Side-chain choices for a nanobody against an Amycolatopsis nuclear transport factor 2 family protein

The nanobody covered a patch where a helix near the target's N-terminus lay beside an exposed strand, a surface mixing charged, polar and hydrophobic side chains. The target was a nuclear transport factor 2 family protein from Amycolatopsis, possibly just one domain of it. All structures here, and every gain, loss or tie, were computed rather than measured.

Target: MAHEELIDLEQQGWQALMATPAAARKFYDSVFDDRVVVLLSDLPPIRARDEALDALCGAVWEEFRLHGLRCVQVSEGTGVVRYSIAATRSALPYSAQVSSVYARRAGGWKLTFHQRTRR

Starting nanobody: QVQLQESGGGLVQAGGSLRLSCAASGRSGSLLTVGWFRQAPGKEREFVAAVLIRSGSTYYADSVKGRFTISRDNAKNTVFLQMNSLKPEDTAVYYCAGIRGLTRRFGTEEFDYWGKGTQVTVSS

Numbering runs sequentially along each chain, with no antibody scheme. At the start, binder CDR1 and CDR2 met the target helix around Asp8, Gln11 and Gln15, while CDR3 made backbone hydrogen bonds to Phe64 and Leu66 in the target strand. Each mutant was built on the best design so far, the incumbent, and compared with it. Substitutions are always in the binder.

The first mutant combined Leu32 to Phe, Gly101 to Trp and Asp112 to Trp, which appeared in the model to leave the binder far worse at binding. No reliable pose emerged. Leu32 had rested on target Gln11 and Phe64, Gly101 had grazed the strand, and Asp112 had paired with target Arg65. Three aromatic rings may have crowded the interface, and tryptophan could not replace that salt bridge.

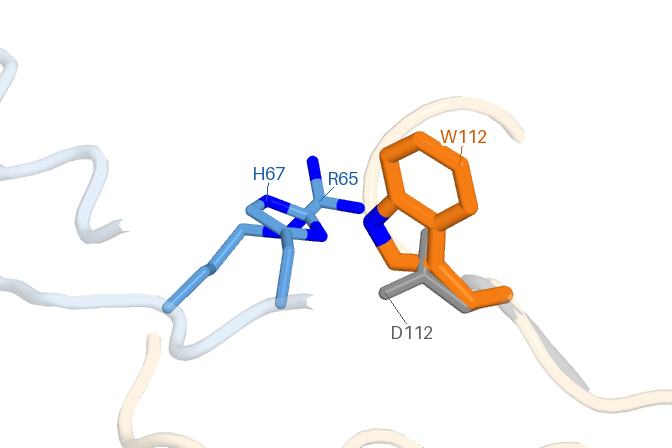
Asp112 to Trp, overlaid on the earlier pose near target Arg65 and His67, with the old side chain gray, the new one orange and target residues blue. Throughout, dashed lines are the polar contacts of just the one model drawn; the text goes by what most predictions agree on, which may be fewer bonds.

With Arg54 to Lys, Leu102 to Asn and Glu110 to Asp present, the binder's hold was predicted to tighten. In CDR3, Glu110 had sat near the like charge of target Glu63, whereas Asp110, in a shifted pose, formed a salt bridge with target Arg65. Asn102 kept leucine's contact with target Met18 and its backbone bond to Phe64. Lys54 in CDR2 gave up arginine's bonds to target Asp8 and Gln15, but binder Arg27 picked up salt bridges to Glu4 and Asp8. Better charge pairing plausibly helped, and this became the incumbent.

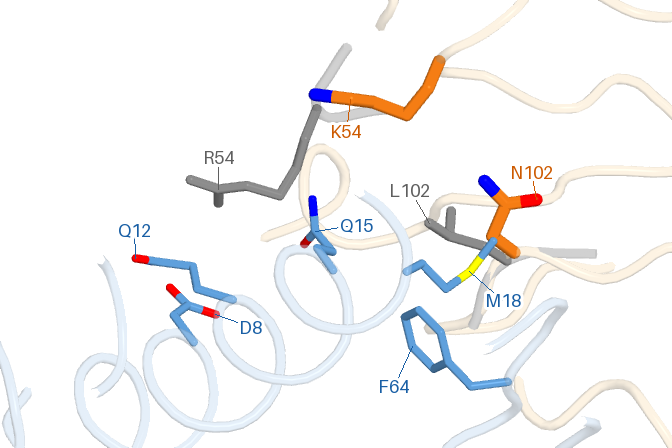
Leu102 to Asn and Arg54 to Lys, with target Asp8, Gln15, Met18 and Phe64.

Under Arg105 to Tyr, Glu109 to Gly and Asp112 to Ser, the modelled interface became much weaker, with no dependable pose. Arg105 had paired with target Glu63, Glu109 had brushed His67, and Asp112 had hydrogen bonded to His67. Stripping three charges from CDR3 may have cost it its alignment along the charged strand.

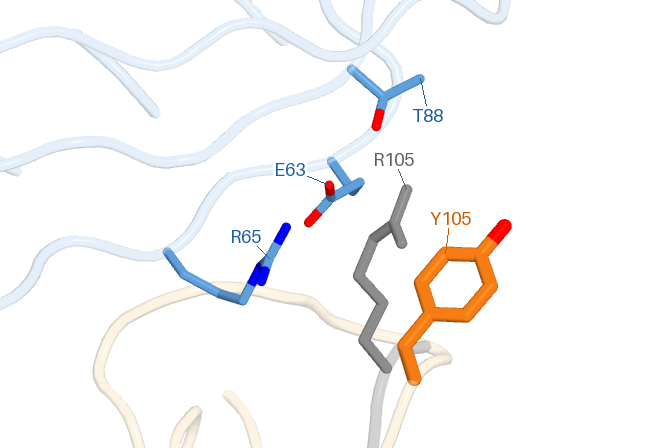
Arg105 to Tyr, overlaid on the earlier pose beside target Glu63, Arg65 and Thr88.

Leu32 to Ile and Arg100 to Lys seemed to make the binder far worse in the model, which could not place it with confidence. Leu32 had lain against target Gln15 and Phe64, while Arg100 had reached target Asp8, Gln11, Leu66 and Leu69. Both changes looked conservative, but isoleucine branches closer to the backbone, and lysine lacks arginine's flat, multiply bonding tip. Either difference could have mattered.

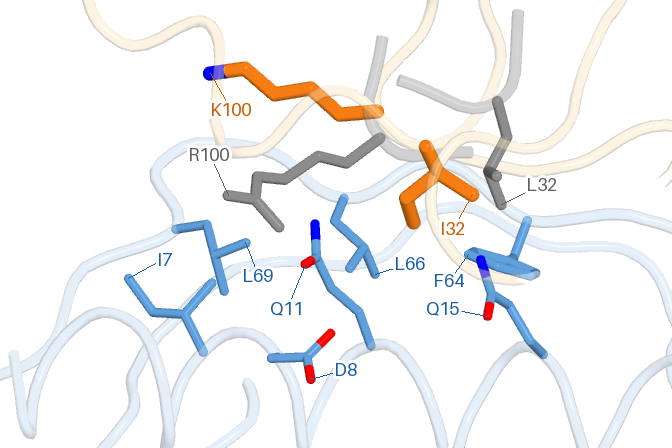
Arg100 to Lys and Leu32 to Ile, with target Asp8, Gln11, Gln15, Phe64 and Leu69.

Given Ser28 to Thr, Ser55 to Gly and Arg100 to Tyr, the hold was expected to tighten greatly. Tyr100 surrendered arginine's salt bridge to target Asp8 but packed against Ile7, Leu66 and Leu69, keeping the backbone bond to Leu66. An aromatic ring probably suited this hydrophobic patch between helix and strand. In CDR1, Thr28 newly touched target Glu4, and Leu31 settled onto Ile7 and Asp8. Position 55 made no lasting contact either way. All three were carried forward, though their separate contributions stayed unknown.

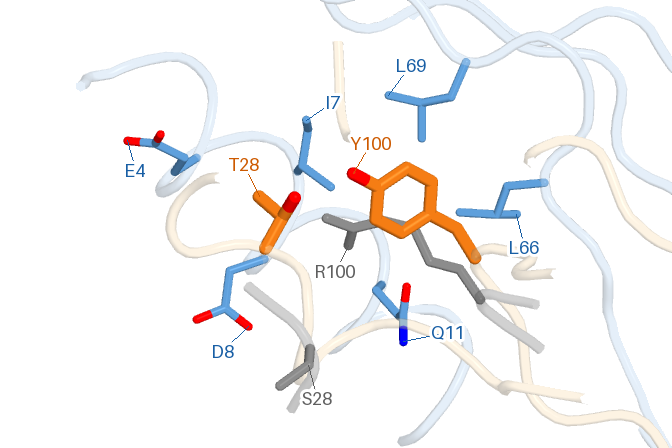
Arg100 to Tyr and Ser28 to Thr, with target Glu4, Ile7, Leu66 and Leu69.

With Tyr100 to Ile, Asp110 to Ile and Asp112 to Ser, the predicted interface weakened sharply. The binder docked differently: position 100 left the hydrophobic patch for target Gly58 and Ala59, position 110 left Arg65 for Leu43 and Ala55, and position 112 left His67 for Arg89 and Ser90. Losing the ring and both carboxylates apparently removed too much of what specified the original site.

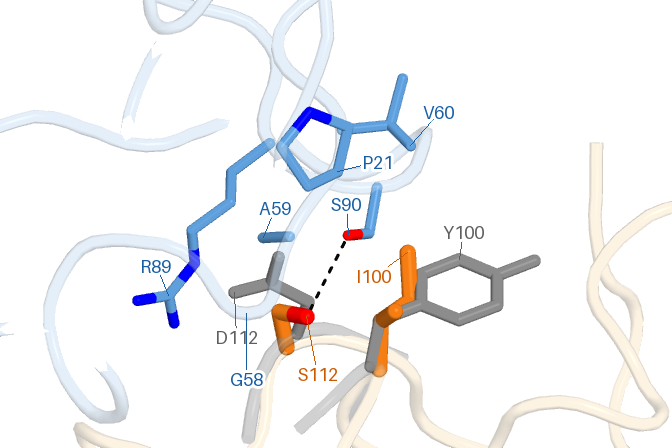
Tyr100 to Ile and Asp112 to Ser, with the old binder overlaid on the new pose near target Gly58, Ala59, Arg89 and Ser90.

In the model, Lys54 to Ser, Gly101 to Lys and Asn102 to Ile left the binder much poorer at binding, without a trustworthy pose. Lys54 had only skimmed target Gln15, but Asn102 had hydrogen bonded to it, which an isoleucine side chain cannot do. Gly101 lay near target Gln11, Phe64 and Arg65, where lysine may have found too little room and an unwelcome positive neighbor.

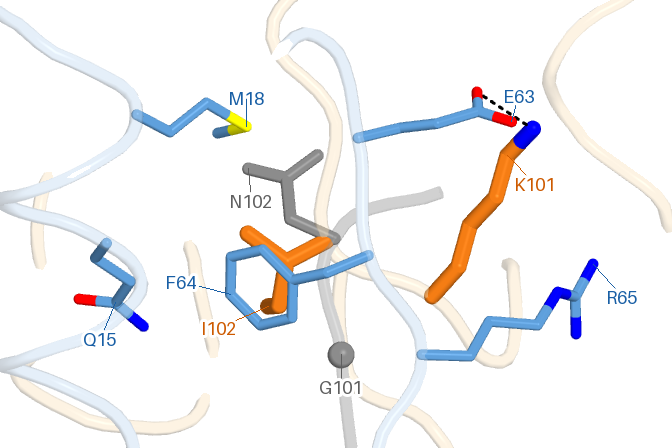
Asn102 to Ile and Gly101 to Lys, with target Gln15, Met18, Phe64 and Arg65.

Once Leu31 to Ile, Asn102 to Gly and Thr103 to Ile were in place, the computed hold loosened greatly. The pose shifted, and Ile31 lost leucine's contacts with the target helix. Gly102 kept the backbone bond to target Phe64 but had nothing to lay against Gln15 or Met18. Ile103 still touched target Arg65, without threonine's hydrogen bond to Glu63. Backbone pairing alone seemed insufficient.

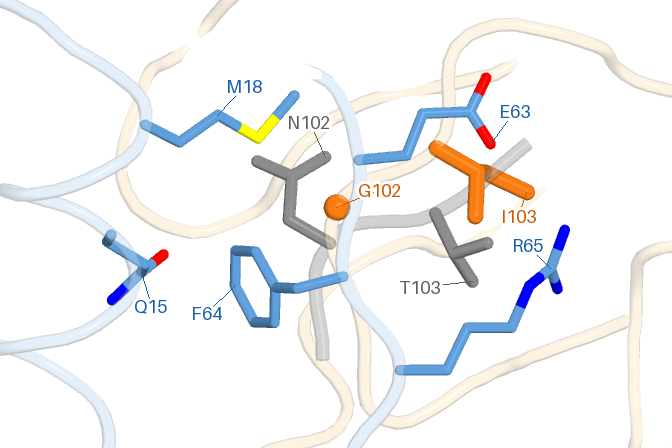
Asn102 to Gly and Thr103 to Ile, with target Gln15, Met18, Glu63, Phe64 and Arg65.

Under Gly29 to Leu in CDR1 and Leu52 to Asn in CDR2, the predicted interface became stronger. Neither position touched the target steadily before or after, so direct contacts did not explain it. Nearby, Thr28 and Lys54 gained backbone hydrogen bonds to target Glu4 and Gln15 respectively, and Leu31 reached Glu4, although Arg27 lost its salt bridge there. The loops may have settled more favorably. This became the incumbent.

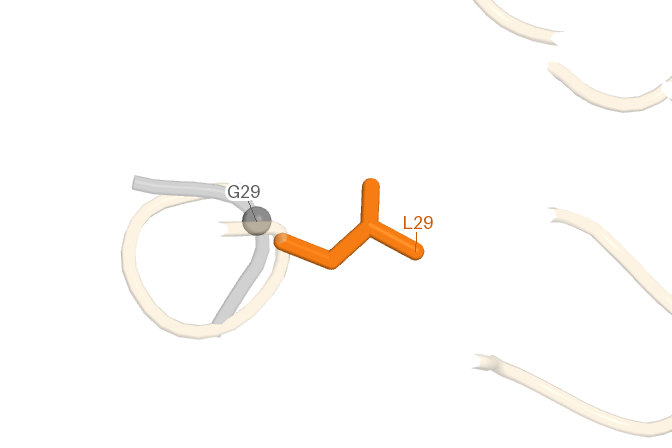
Gly29 to Leu, with no target residue close enough to draw.

Thr28 to Tyr and Asp110 to Trp appeared to leave the modelled binder far worse off. Tyr28 traded a backbone bond to target Glu4 for packing on Glu4, Ile7 and Leu69, but the pose moved and Leu31 lost several of its helix contacts. Trp110 lay against target Arg65 without the salt bridge. The added bulk evidently did not repay what was lost.

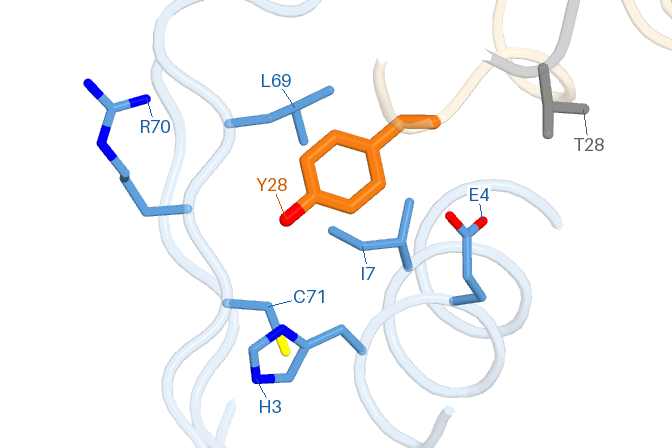
Thr28 to Tyr, with the old binder overlaid on the new pose near target Glu4, Ile7 and Leu69.

With Leu31 to Glu and Thr103 to Tyr present, the hold was predicted to slacken severely. Glu31 lost leucine's packing on target Glu4 and Ile7 and put a negative charge beside Asp8, a likely repulsion. Tyr103 leaned on target Glu63 and Arg65 but made neither of threonine's hydrogen bonds to them.

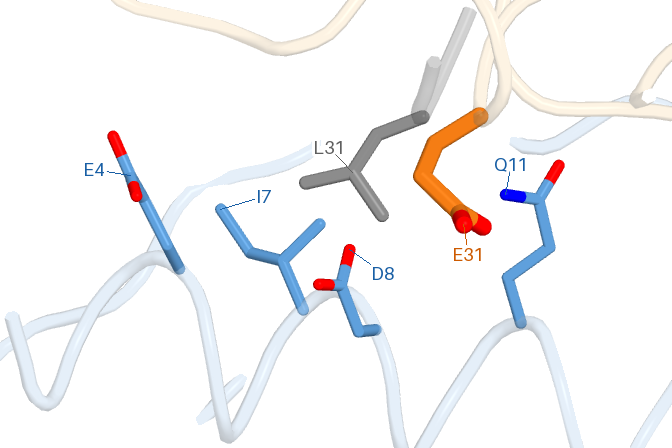
Leu31 to Glu, with target Glu4, Ile7, Asp8 and Gln11.

Under Ile99 to Phe and Asp110 to Glu, the computed interface became far weaker. Ile99 had touched target Arg65 and His67, whereas phenylalanine kept only Arg65. Glu110 preserved the salt bridge to Arg65 but not the packing, and binder Thr103 and Arg104 lost their bonds to target Glu63 and Glu62 respectively. The larger side chains may have disturbed how CDR3 lay along the strand.

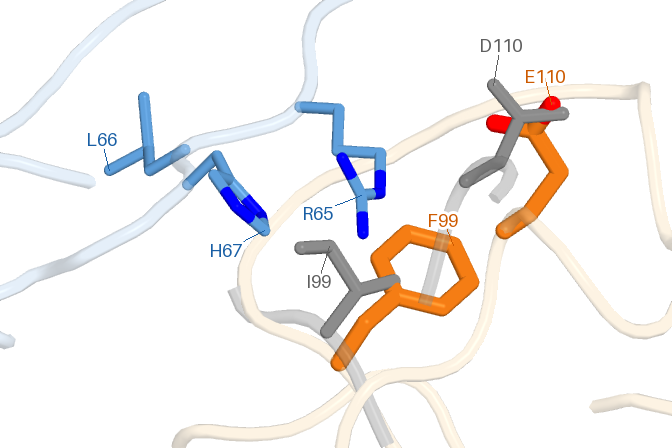
Ile99 to Phe and Asp110 to Glu, with target Arg65, Leu66 and His67.

In the model, Leu31 to Gly, Lys54 to Asn and Thr103 to Val made the binder much worse at binding. Gly31 gave up leucine's helix packing and merely grazed target Gln11, while Asn54 still managed a hydrogen bond to Gln15. Val103, shaped like threonine but lacking its hydroxyl, touched target Arg65 yet lost the bonds to it and Glu63. The missing leucine and hydroxyl were the likelier causes.

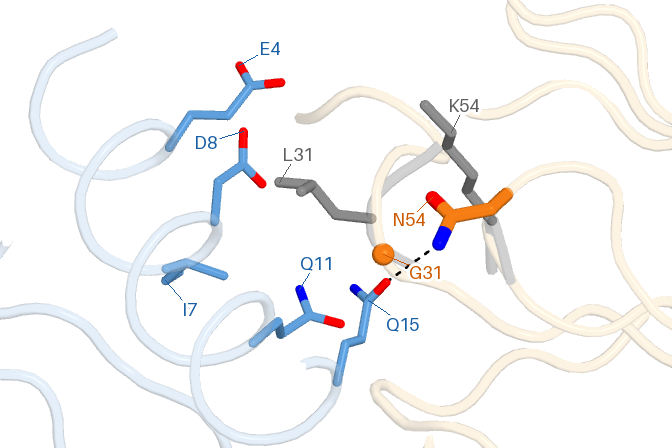
Leu31 to Gly and Lys54 to Asn, with target Glu4, Ile7, Asp8, Gln11 and Gln15.

With Tyr100 to Glu, Gly101 to Leu and Arg105 to Ile, the expected hold loosened drastically, and no credible pose remained. Tyr100 had covered the hydrophobic patch, probably a poor home for a carboxylate. Gly101 had bonded through its backbone to target Gln11, where leucine may not have fitted. Any relief from removing Arg105's charge beside target Arg65 did not show.

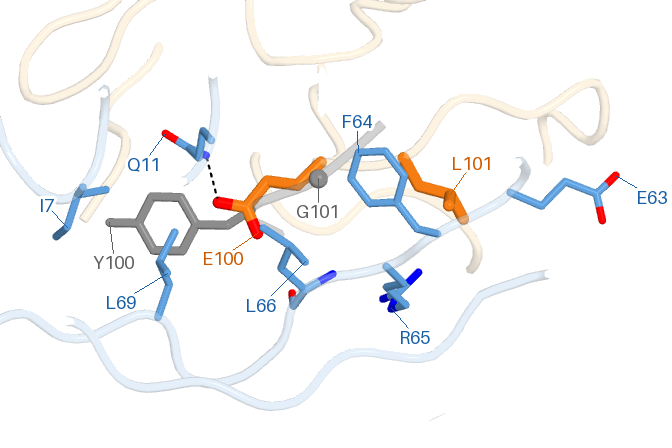
Tyr100 to Glu and Gly101 to Leu, with target Ile7, Gln11, Phe64, Leu66 and Leu69.

Under Arg104 to Tyr and Asp112 to Ser, the modelled interface became weaker. Tyr104 replaced a salt bridge to target Glu62 with a hydrogen bond and packing. Ser112 still bonded to target His67, but lost its packing there and its bond to the Gly68 backbone. The neutral side chains seemed only partial stand-ins.

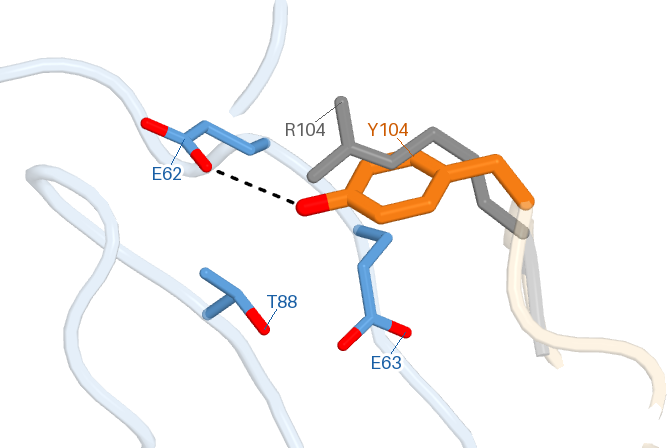
Arg104 to Tyr, with target Glu62, Glu63 and Thr88.

Lys54 to Arg, Arg105 to Ser and Thr108 to Val appeared in the model to leave binding about the same. Position 54 swapped its backbone bond to target Gln15 for a salt bridge to Asp8. Ser105 removed the like charge beside target Arg65 and hydrogen bonded to it and Glu63, while position 108 stayed out of contact. Leu31 lost target Ile7, however, so gains and losses may have cancelled. The incumbent stayed.

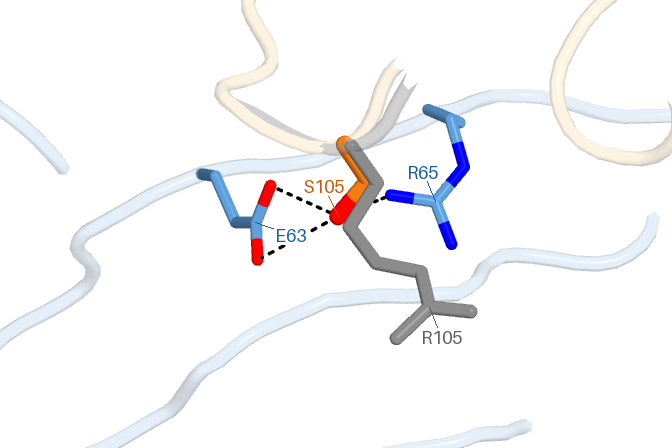
Arg105 to Ser, with target Glu63 and Arg65.

Given Leu31 to Phe, Lys54 to Ile and Glu109 to Ser, the hold was predicted to loosen. Despite being hydrophobic, Phe31 reproduced none of leucine's packing and only brushed target Gln11, suggesting that shape mattered. Ile54 rested on target Gln15 without the hydrogen bond, and position 109 remained marginal beside target His67.

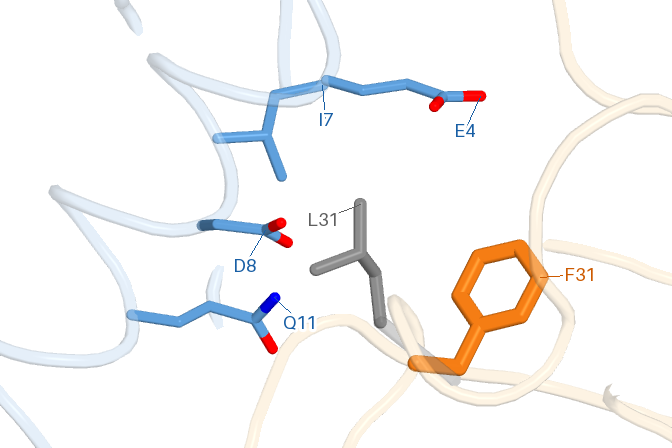
Leu31 to Phe, with target Glu4, Ile7, Asp8 and Gln11.

Under Thr28 to Pro and Tyr100 to Arg, the computed interface became weaker. Pro28 lost threonine's backbone bond to target Glu4. Arg100 and binder Arg27 both formed salt bridges with target Glu4 and Asp8, but Arg100 lacked tyrosine's packing on Leu66, and Leu31 lost its packing on the helix. Extra ion pairs apparently did not make up for that.

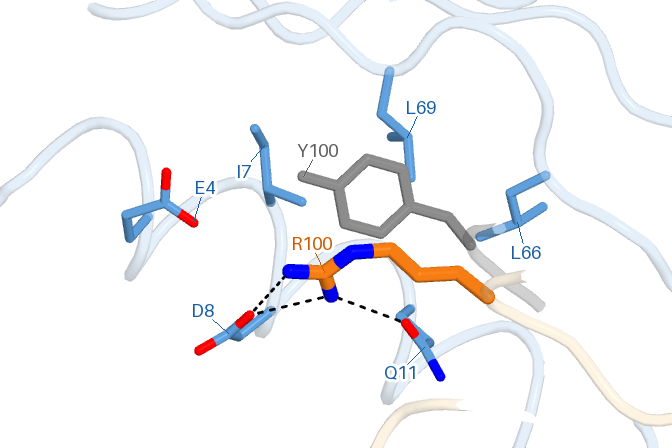
Tyr100 to Arg, with target Glu4, Ile7, Asp8, Leu66 and Leu69.

The best design overall was therefore the ninth mutant, carrying Thr28, Leu29, Asn52, Lys54, Gly55, Tyr100, Asn102 and Asp110. It was predicted to bind far better than the start, with a confidently modelled interface.

Final nanobody: QVQLQESGGGLVQAGGSLRLSCAASGRTLSLLTVGWFRQAPGKEREFVAAVNIKGGSTYYADSVKGRFTISRDNAKNTVFLQMNSLKPEDTAVYYCAGIYGNTRRFGTEDFDYWGKGTQVTVSS

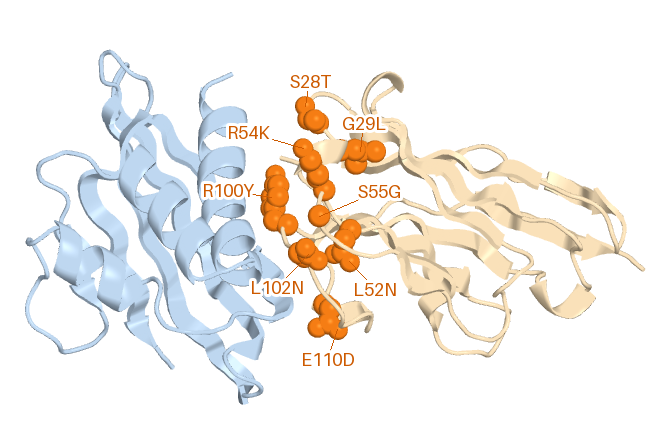
The whole final complex, with the target pale blue, the binder pale orange and side chains that differ from the start as orange spheres.

No substitution was tested alone, so the lessons are inferences. The predictions favored a binder gripping both helix and strand, with Tyr100 on target Ile7, Leu66 and Leu69, Leu31 against the helix, and backbone bonds from positions 100 and 102 to target Leu66 and Phe64. Between those two they favored glycine, and at 102 an asparagine reaching target Gln15 and Met18. Along the strand they favored complementary polar groups: the Thr103 hydroxyl for target Glu63 and Arg65, Arg104 for Glu62, Asp110 for Arg65 and Asp112 for His67, with Ile99 packed alongside. Positions 54, 105 and 108 looked more negotiable. They disfavored acids at 31 or 100, extra bulk at 99, 101 or 110, losing the hydroxyl at 103, and trading close hydrophobic packing for more salt bridges.